# Reading an antibody interface on TdcF

The surface this antibody Fv covers on the reactive intermediate deaminase TdcF is almost entirely loop. Acidic and basic side chains lie among alanines, prolines and exposed backbone, with a small contribution from a helix.

Target sequence: MSDSQVIRTDAAPAPAHTFSQGIRKGGMLQVSGQGPMDPETNKYIGEGDVRAQTRRTLENVKAILAAGGAGVEDVLMFRVYLTKREDFAAMNEVYGEFIAENVKSDQLPCRTTVFVDLPHEVMLVEIDALAVVG

Starting design: VH: EVQLVQSGAEVKKPGASVKVSCKASGYNLTEFSLHWVRQAPGQGLEWIGYILLAPGKITYRRKFQGRVTMTADTSTSTVYMELSSLRSEDTAVYYCARLIRGGGPGERDYWGQGTLVTVSS VL: DVQVTQSPSSLSASVGDRVTITCRSSQSVEYPDGIQFLSWYLHKPGKAPQLLIYEASIRASGVPDRFSGSGSGTDFTLTISSLQPEDFATYYCQQGFGRPWTFGQGTKVEIK

Co-folded model of the target and the binder:
């Protein structure tokens, strides 16, 4: 019997009908790539502002983790996707603040950061996460 | 299975308040918005507002602002909607609902059975 | 506020007829990845509303394929390809794009 669970929450932006916000299977929880969308309005926020966008994006990931029974301390890997090299330092500062707020031990998650195009012109950042629970 | 069960019908006088309950079962109340919608006799459906406990967001339609209060008791999985300063035009069937907003794994919405509130002199 | 307006307000039809109901929103309800925050409901007296269509064109679970939705942006259509006896009801479009969420005024489908 599969112990796969689809994770759904209204605390994060609604997904399109072609993918899930998150999937939990065998103690692993994969969170789909999140953008800087306000889950209440489903509008992208912070145009031109990677700091605001990073914060919103990480909070969306955190909401899906929580719905799947995980916290940020359970994250094994964050993948960060940026569209502009000059945004790295600002993104990294907000990421560091978020980690300090949510991870109280010195066991920090892994991270990969790359520069890519993203699906919508307003997006400066996208982040996904893999957590292990249990 | 997801169920929303509402409290029974109420008869009230103008100026009074009414508090309608909606008990949710079969899902985690904190992760999904619970909406309130009413229908007055001979009228269409009217959205009142919603409550989302994670992260604790409540939104009311402006016309009800100041008269409506939504609260929840997570230990009993129950949401309440209180409407004060009742008028005859508040006579309606009141529904709680878990509505689908967009895509994802949800297959359907879920509605309570409705609560008739009658406001008469 | 985003307003949605249905047409017609009522219609008379016979079993087997094709029925078309339109919904126009005062501003676009299209948002990211082409999601249309527009739903259609069926409502019969004494019963809770029943979701028929979400995202403008996706049938809810258990809804017969005679119901279909189309449209984008501001203009939307619900079609019932062959009306059945159980389809005589009032139909509502509903936008979930912006707060407040709003319902159309309703379209009553009556037996001819």
């Amino acid at each position: 019997m599969s112990d796969s669970q689809v994770i759904r929450t209204d605390a994060a932006p609604a997904p399109a009908h072609t993918f899930s916000q998150g999937i939990r299977k065998g103690g692993m929880l994969q969170v789909s790539g999140q953008g800087p969308m306000d889950p209440e309005t489903n509008k992208y926020i912070g145009e031109g502002d990677v700091r605001a966008q990073t914060r919103r994006t990480l909070e969306n990931v955190k909401a899906i983790l929580a719905a799947g029974g995980a916290g940020v301390e359970d994250v094994l890997m964050f993948r960060v996707y940026l569209t502009k090299r000059e945004d790295f330092a600002a993104m990294n500062e907000v990421y560091g603040e978020f980690i300090a707020e949510n991870v109280k031990s010195d066991q920090l998650p892994c991270r990969t950061t790359v520069f890519v195009d993203l699906p919508h012109e307003v997006m400066l950042v996208e982040i996904d996460a893999l957590a292990v629970v249990g | 299975e997801v169920q929303l069960v509402q409290s029974g019908a109420e008869v009230k006088k103008p100026g009074a308040s009414v508090k309608v309950s909606c008990k949710a079962s079969g899902y985690n109340l904190t992760e999904f918005s619970l909406h309130w919608v009413r229908q007055a006799p001979g009228q269409g459906l009217e959205w009142i507002g919603y409550i989302l406990l994670a992260p604790g967001k409540i939104t009311y339609r402006r016309k009800f602002q100041g008269r409506v209060t939504m609260t929840a008791d997570t230990s009993t999985s129950t949401v309440y909607m209180e409407l004060s300063s009742l008028r005859s035009e508040d006579t309606a069937v009141y529904y709680c609902a878990r509505l689908i907003r967009g895509g994802g794994p949800g297959e359907r919405d879920y509605w309570g059975q409705g609560t008739l509130v009658t406001v008469s002199s | 506020d985003v307003q949605v307006t249905q047409s017609p307000s009522s219609l008379s039809a016979s079993v087997g007829d094709r029925v078309t109901i339109t919904c126009r929103s005062s501003q676009s309800v299209e948002y990211p990845d082409g999601i249309q925050f527009l739903s259609w409901y069926l409502h019969k007296p004494g019963k809770a509303p029943q979701l028929l269509i979400y995202e403008a064109s996706i049938r809810a679970s258990g809804v017969p394929d005679r119901f279909s939705g189309s449209g984008s942006g501001t203009d939307f259509t619900l079609t019932i390809s062959s009306l059945q006896p159980e389809d005589f009801a009032t139909y509502y479009c509903q936008q979930g794009f912006g707060r407040p969420w709003t319902f159309g005024q309703g379209t009553k489908v009556e037996i001819k």

Numbering is sequential along each chain, without an antibody numbering scheme. All structures and binding changes here are computed predictions, not experimental observations.

## Heavy-chain S33→R

Is the heavy-chain S33→R variant predicted to bind more strongly than the starting design? Yes, far more strongly, and it becomes the running best.

Serine holds target D10 only through a backbone hydrogen bond. Arginine keeps that bond, lies against D10, forms a salt bridge with it and hydrogen-bonds to the backbone of target P39. Heavy-chain E107 also meets target R8. The gain likely comes from a long, positive side chain that complements the acid while reaching a second loop.

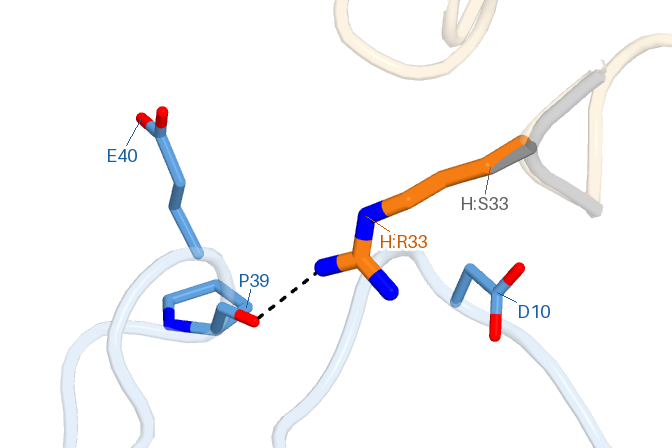
Heavy-chain S33→R, with the old side chain gray, the new one orange, and target D10, P39 and E40 blue. Each close-up shows one of several predicted models, with close polar atoms joined by dashes; the description keeps to bonds found in a majority of the models.

## Heavy-chain R33→K

What does heavy-chain R33→K do to complex formation? It is predicted to be disfavoured, so arginine stays.

Lysine retains the backbone bond and packing with target D10 but loses the salt bridge and the bond to target P39. Light-chain F37 also leaves target A14. Charge alone seems insufficient; arginine's reach and broad hydrogen-bonding tip probably matter.

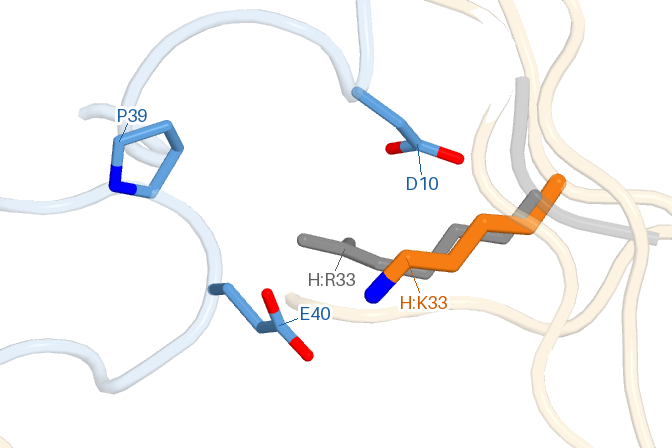
Heavy-chain R33→K beside target D10, P39 and E40.

## Light-chain D33→N

Weaker or stronger: the binder with light-chain D33→N? Neither, by prediction, and aspartate stays.

The hydrogen bond to target H120 disappears, and asparagine only grazes target A14, P15 and A16. New bonds elsewhere, including one from light-chain Y31 to the backbone of target A14, may compensate.

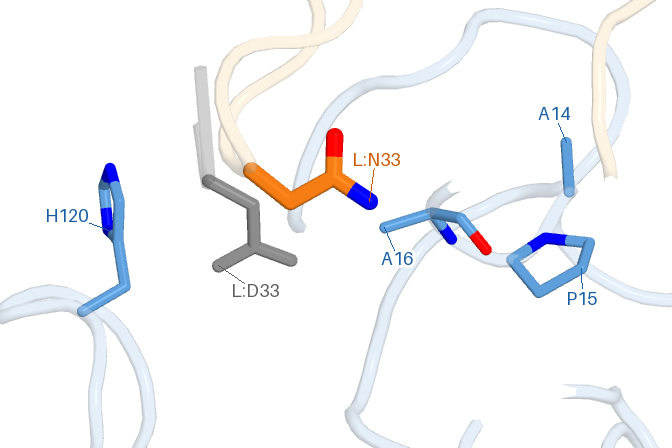
Light-chain D33→N with target A14, P15, A16 and H120.

## Heavy-chain E31→N

Does the heavy-chain E31→N variant bind less well than the running best? No, it is predicted to bind just as well, but is not adopted.

Asparagine loses the side-chain hydrogen bond to target T9, while keeping backbone bonds to target T9 and D10 and packing against T9 and A67. The lost bond appears dispensable.

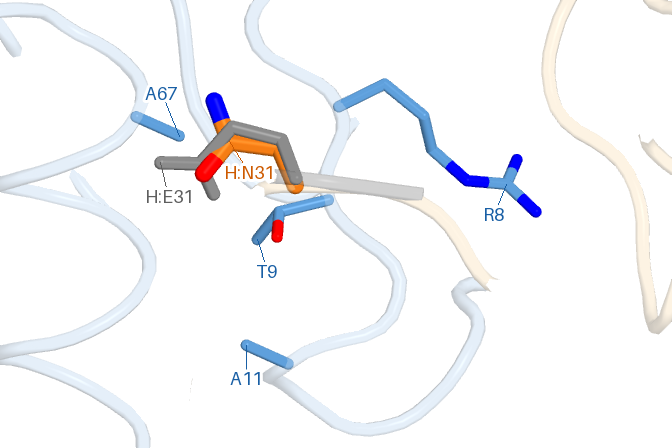
Heavy-chain E31→N among target R8, T9, A11 and A67.

## Heavy-chain T59→Y

Is heavy-chain T59→Y predicted to strengthen binding? No, it appears comparable, and threonine remains.

Threonine hydrogen-bonds to target E40, whereas tyrosine finds no lasting partner. Heavy-chain K57 loses its salt bridge to that glutamate as heavy-chain R33 gains one, perhaps evening the balance.

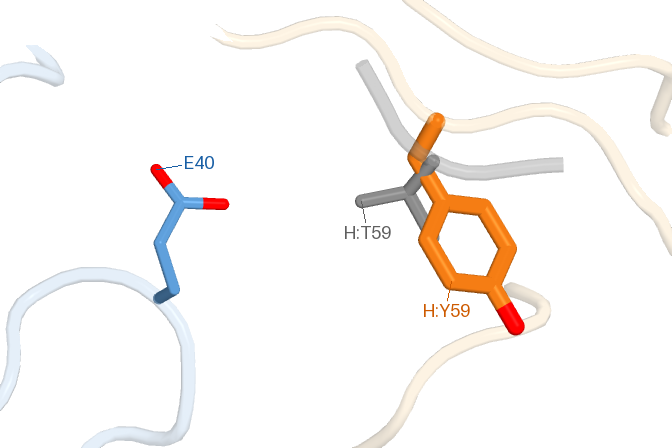
Heavy-chain T59→Y and target E40.

## Heavy-chain F32→E

How does complex formation respond to heavy-chain F32→E? It is predicted to be strongly disfavoured, and the mutation is dropped.

Phenylalanine rests against target R8 and D10, which glutamate scarcely reaches. Losing the ring probably costs packing, and a negative charge near D10 may add repulsion. No salt bridge to R8 forms in return.

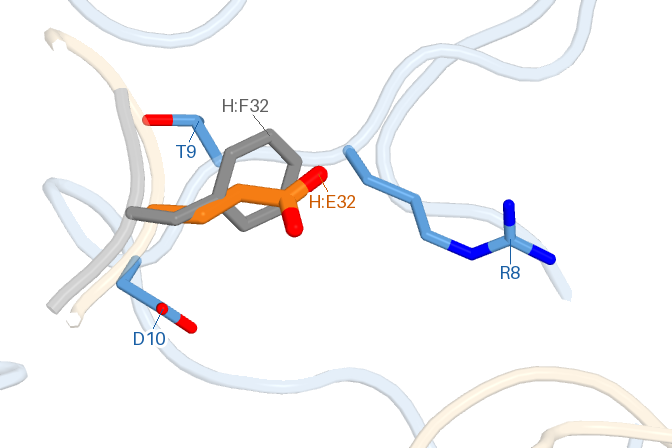
Heavy-chain F32→E beside target R8, T9 and D10.

## Heavy-chain G104→A

Is binding weaker or stronger with heavy-chain G104→A? Neither, as modelled, so glycine stays.

Glycine skims target R8 and H17, and alanine skims only H17. Heavy-chain P105 gains contact with that histidine while light-chain F37 loses target A14. The added methyl group seems to contribute little.

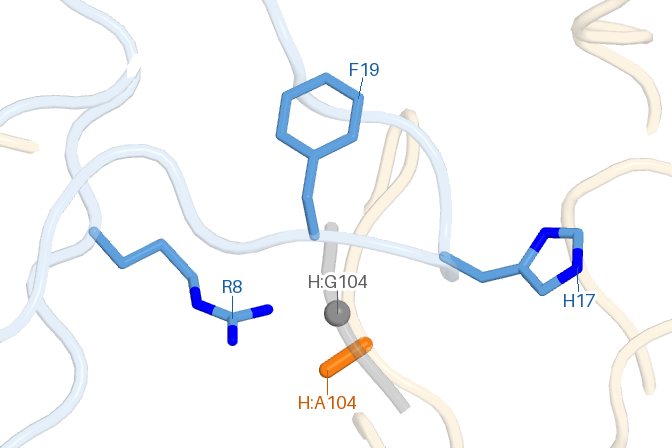
Heavy-chain G104→A with target R8, H17 and F19.

## Heavy-chain P55→L

Does the heavy-chain P55→L variant bind less well than the running best? No, it is predicted to bind better, and heavy-chain S33→R/P55→L is carried forward.

Proline in CDR-H2 has no persistent target contact, but leucine reaches target A11 and P39, nonpolar partners suited to its hydrophobic side chain. Hydrogen bonds also appear from heavy-chain G103 and light-chain Y31 to the target backbone at P15 and T41, respectively. The new packing is the most direct explanation.

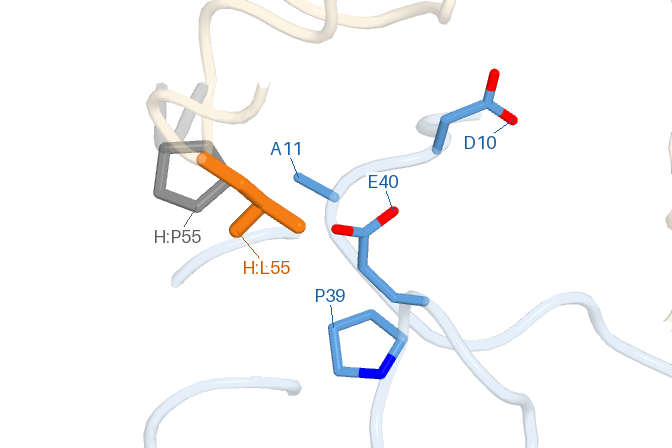
Heavy-chain P55→L among target D10, A11, P39 and E40.

## Light-chain I35→V

Is the light-chain I35→V variant expected to bind more strongly? No, it appears comparable, and isoleucine is retained.

Both branched side chains sit against target A16, so the shorter one apparently suffices for this small partner.

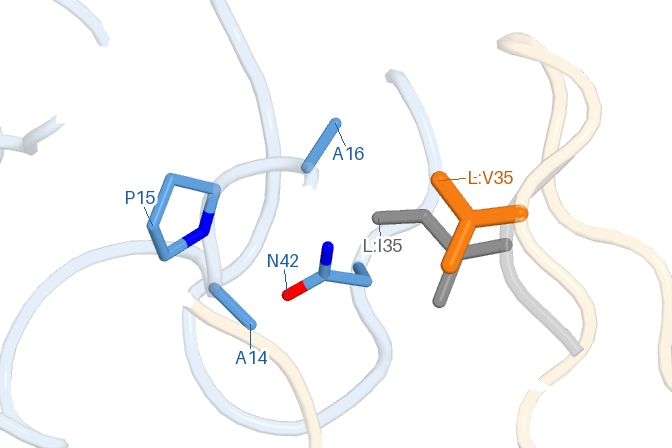
Light-chain I35→V with target A14, P15, A16 and N42.

## Heavy-chain F32→N

What would you predict for complex formation with heavy-chain F32→N? It is computed to be disfavoured, so phenylalanine stays.

The ring covers target R8, T9 and D10 in the running best, while asparagine merely brushes R8 and D10. Even a new salt bridge from heavy-chain R98 to target D10 does not make up the difference. Since a neutral replacement also suffers, lost packing is the likely cause.

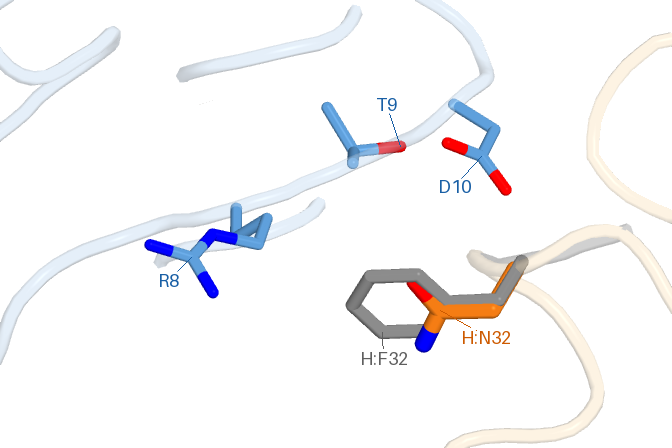
Heavy-chain F32→N beside target R8, T9 and D10.

## Light-chain F97→R

Weaker or stronger: the binder with light-chain F97→R? Neither, in the prediction, and the running best stands.

Phenylalanine in CDR-L3 leans on target K43, and arginine instead puts a positive charge near that lysine. One might expect a penalty, and the contacts do not explain its absence.

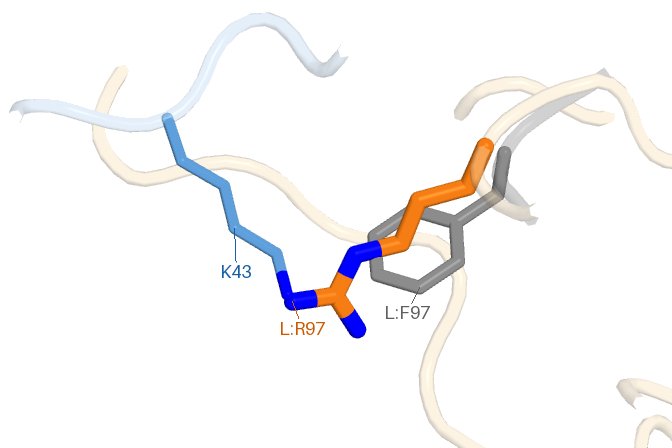
Light-chain F97→R and target K43.

## Light-chain R99→L

Does the light-chain R99→L variant bind less well? No, its predicted binding is about equal, and arginine is kept.

Leucine gives up the salt bridge to target E40 and makes no stable contact of its own. The heavy chain also engages this glutamate, which may make the bridge redundant.

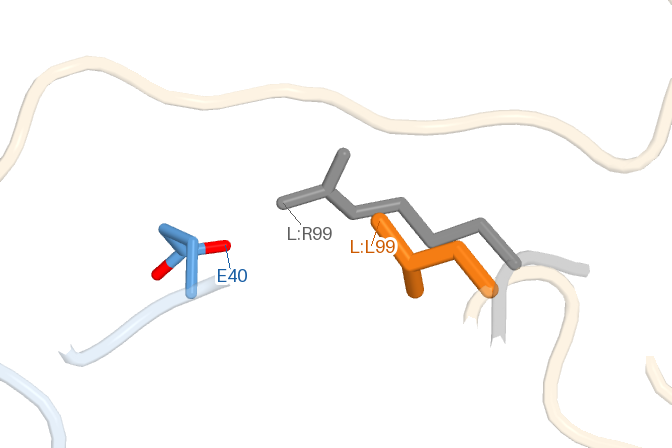
Light-chain R99→L and target E40.

## Light-chain D33→N alongside heavy-chain L55

With heavy-chain L55 in place, is light-chain D33→N predicted to strengthen binding? No, it again appears comparable and is set aside.

Asparagine loses the bond to target H120 and only brushes target A14, while light-chain E55 gains a bond to the backbone of target H17. The H120 bond seems optional in both backgrounds.

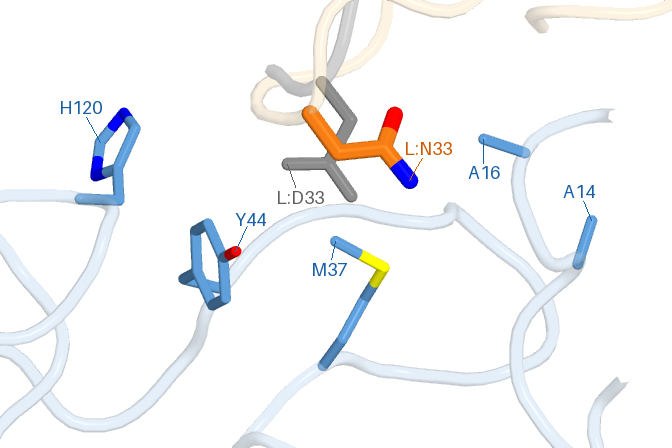
Light-chain D33→N with target A14, A16, M37, Y44 and H120.

## Heavy-chain F32→Y

What does heavy-chain F32→Y do to complex formation? It is predicted to leave it unaffected, and phenylalanine remains.

Tyrosine loses contact with target T9 but still lies against R8 and D10. Set beside glutamate and asparagine, it suggests that this position needs an aromatic ring's packing and tolerates a hydroxyl.

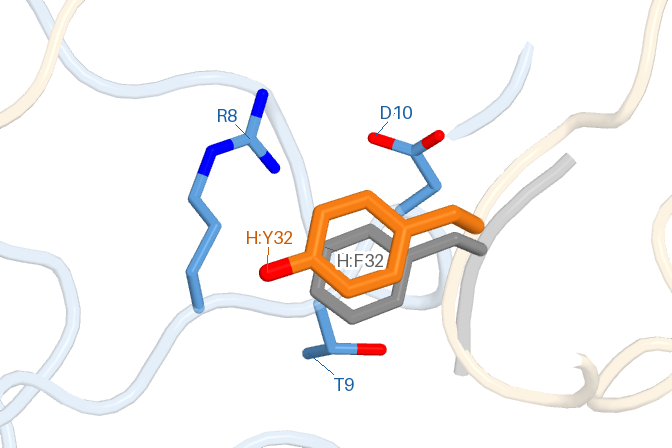
Heavy-chain F32→Y beside target R8, T9 and D10.

## Heavy-chain G103→I

Is the binder weaker or stronger with heavy-chain G103→I? Neither, as computed, so glycine is retained.

Both residues make the same backbone-to-backbone hydrogen bond with target P15. Isoleucine's bulk adds no contact, which may be why it brings no benefit.

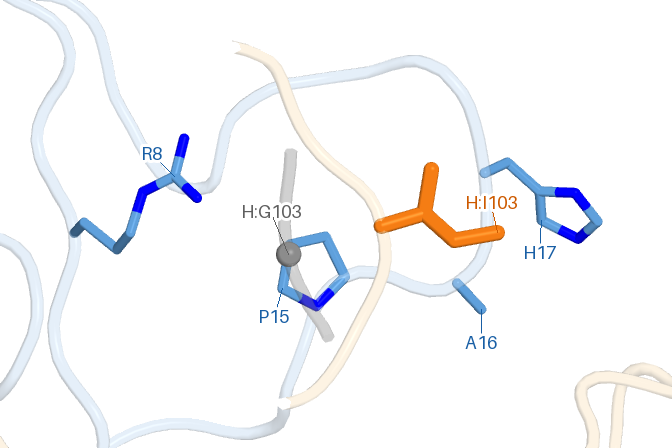
Heavy-chain G103→I among target R8, P15, A16 and H17.

## Light-chain Y31→N

Does the light-chain Y31→N variant bind less well than the running best? No, it is predicted to bind better, and the mutation is carried forward.

Tyrosine in CDR-L1 lies against target T41 and N42 and bonds to the T41 backbone; asparagine only grazes target M37 and N42. Elsewhere, heavy-chain R101 gains a bond to the backbone of target P39, light-chain P32 meets target M37, and the backbone of light-chain F97 bonds to target N42.

A smaller residue may let its neighbours settle more favourably. However, heavy-chain L55 loses target P39, and hydrogen bonds to target P15 and H17 disappear, so the contacts explain the gain only partly.

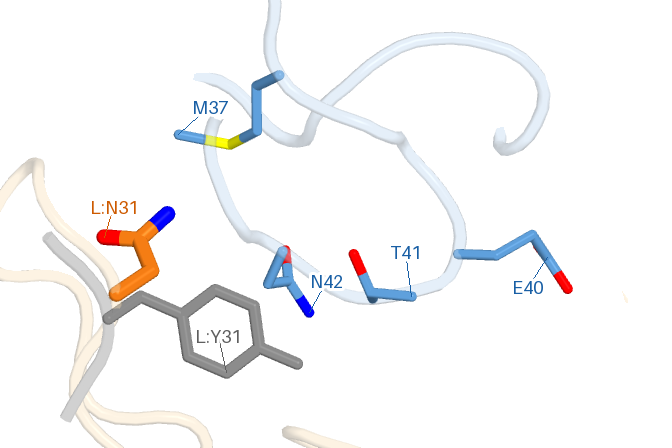
Light-chain Y31→N with target M37, E40, T41 and N42.

## Heavy-chain G104→A alongside light-chain N31

Is heavy-chain G104→A predicted to strengthen binding in this background? No, it still appears comparable, and glycine stays.

Glycine's faint contacts with target R8 and H17 vanish, as does the packing of heavy-chain P105 against H17. That packing comes and goes among comparable variants, so it probably matters little.

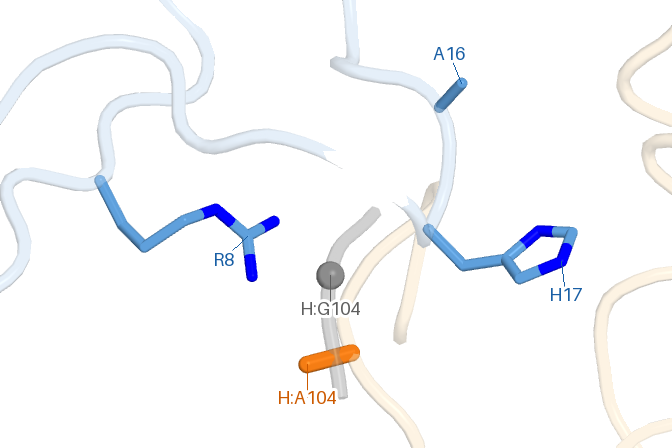
Heavy-chain G104→A with target R8, A16 and H17.

## Heavy-chain S33→R/P55→L with light-chain Y31→N

The best design overall combines these three mutations. It is predicted to bind far more strongly than the start, and its interface is modelled with confidence.

Final design: VH: EVQLVQSGAEVKKPGASVKVSCKASGYNLTEFRLHWVRQAPGQGLEWIGYILLALGKITYRRKFQGRVTMTADTSTSTVYMELSSLRSEDTAVYYCARLIRGGGPGERDYWGQGTLVTVSS VL: DVQVTQSPSSLSASVGDRVTITCRSSQSVENPDGIQFLSWYLHKPGKAPQLLIYEASIRASGVPDRFSGSGSGTDFTLTISSLQPEDFATYYCQQGFGRPWTFGQGTKVEIK

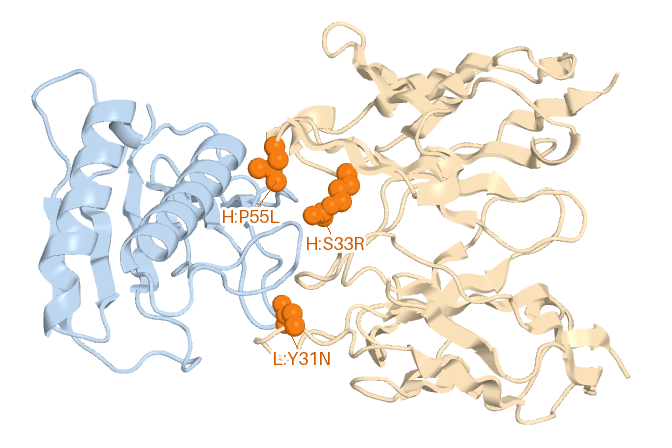
The whole final complex, with the target pale blue, the binder pale orange and side chains that differ from the start as orange spheres.

What, then, does TdcF want from a binder? Above all, the predictions favour arginine at heavy-chain 33, which in the final design bridges target D10 and E40 and bonds to the P39 backbone. Next door, at heavy-chain 32, they favour phenylalanine or tyrosine against target R8 and D10. They also prefer hydrophobic leucine to proline at heavy-chain 55, near target A11, and compact asparagine to tyrosine at light-chain 31.

The predictions argue against serine or lysine at heavy-chain 33, and against trading the ring at heavy-chain 32 for a smaller polar side chain, especially an acidic one. Individual polar side-chain contacts from heavy-chain 31 and 59 or light-chain 33 and 99 appear replaceable, and added bulk that finds no partner on the target brings no predicted gain.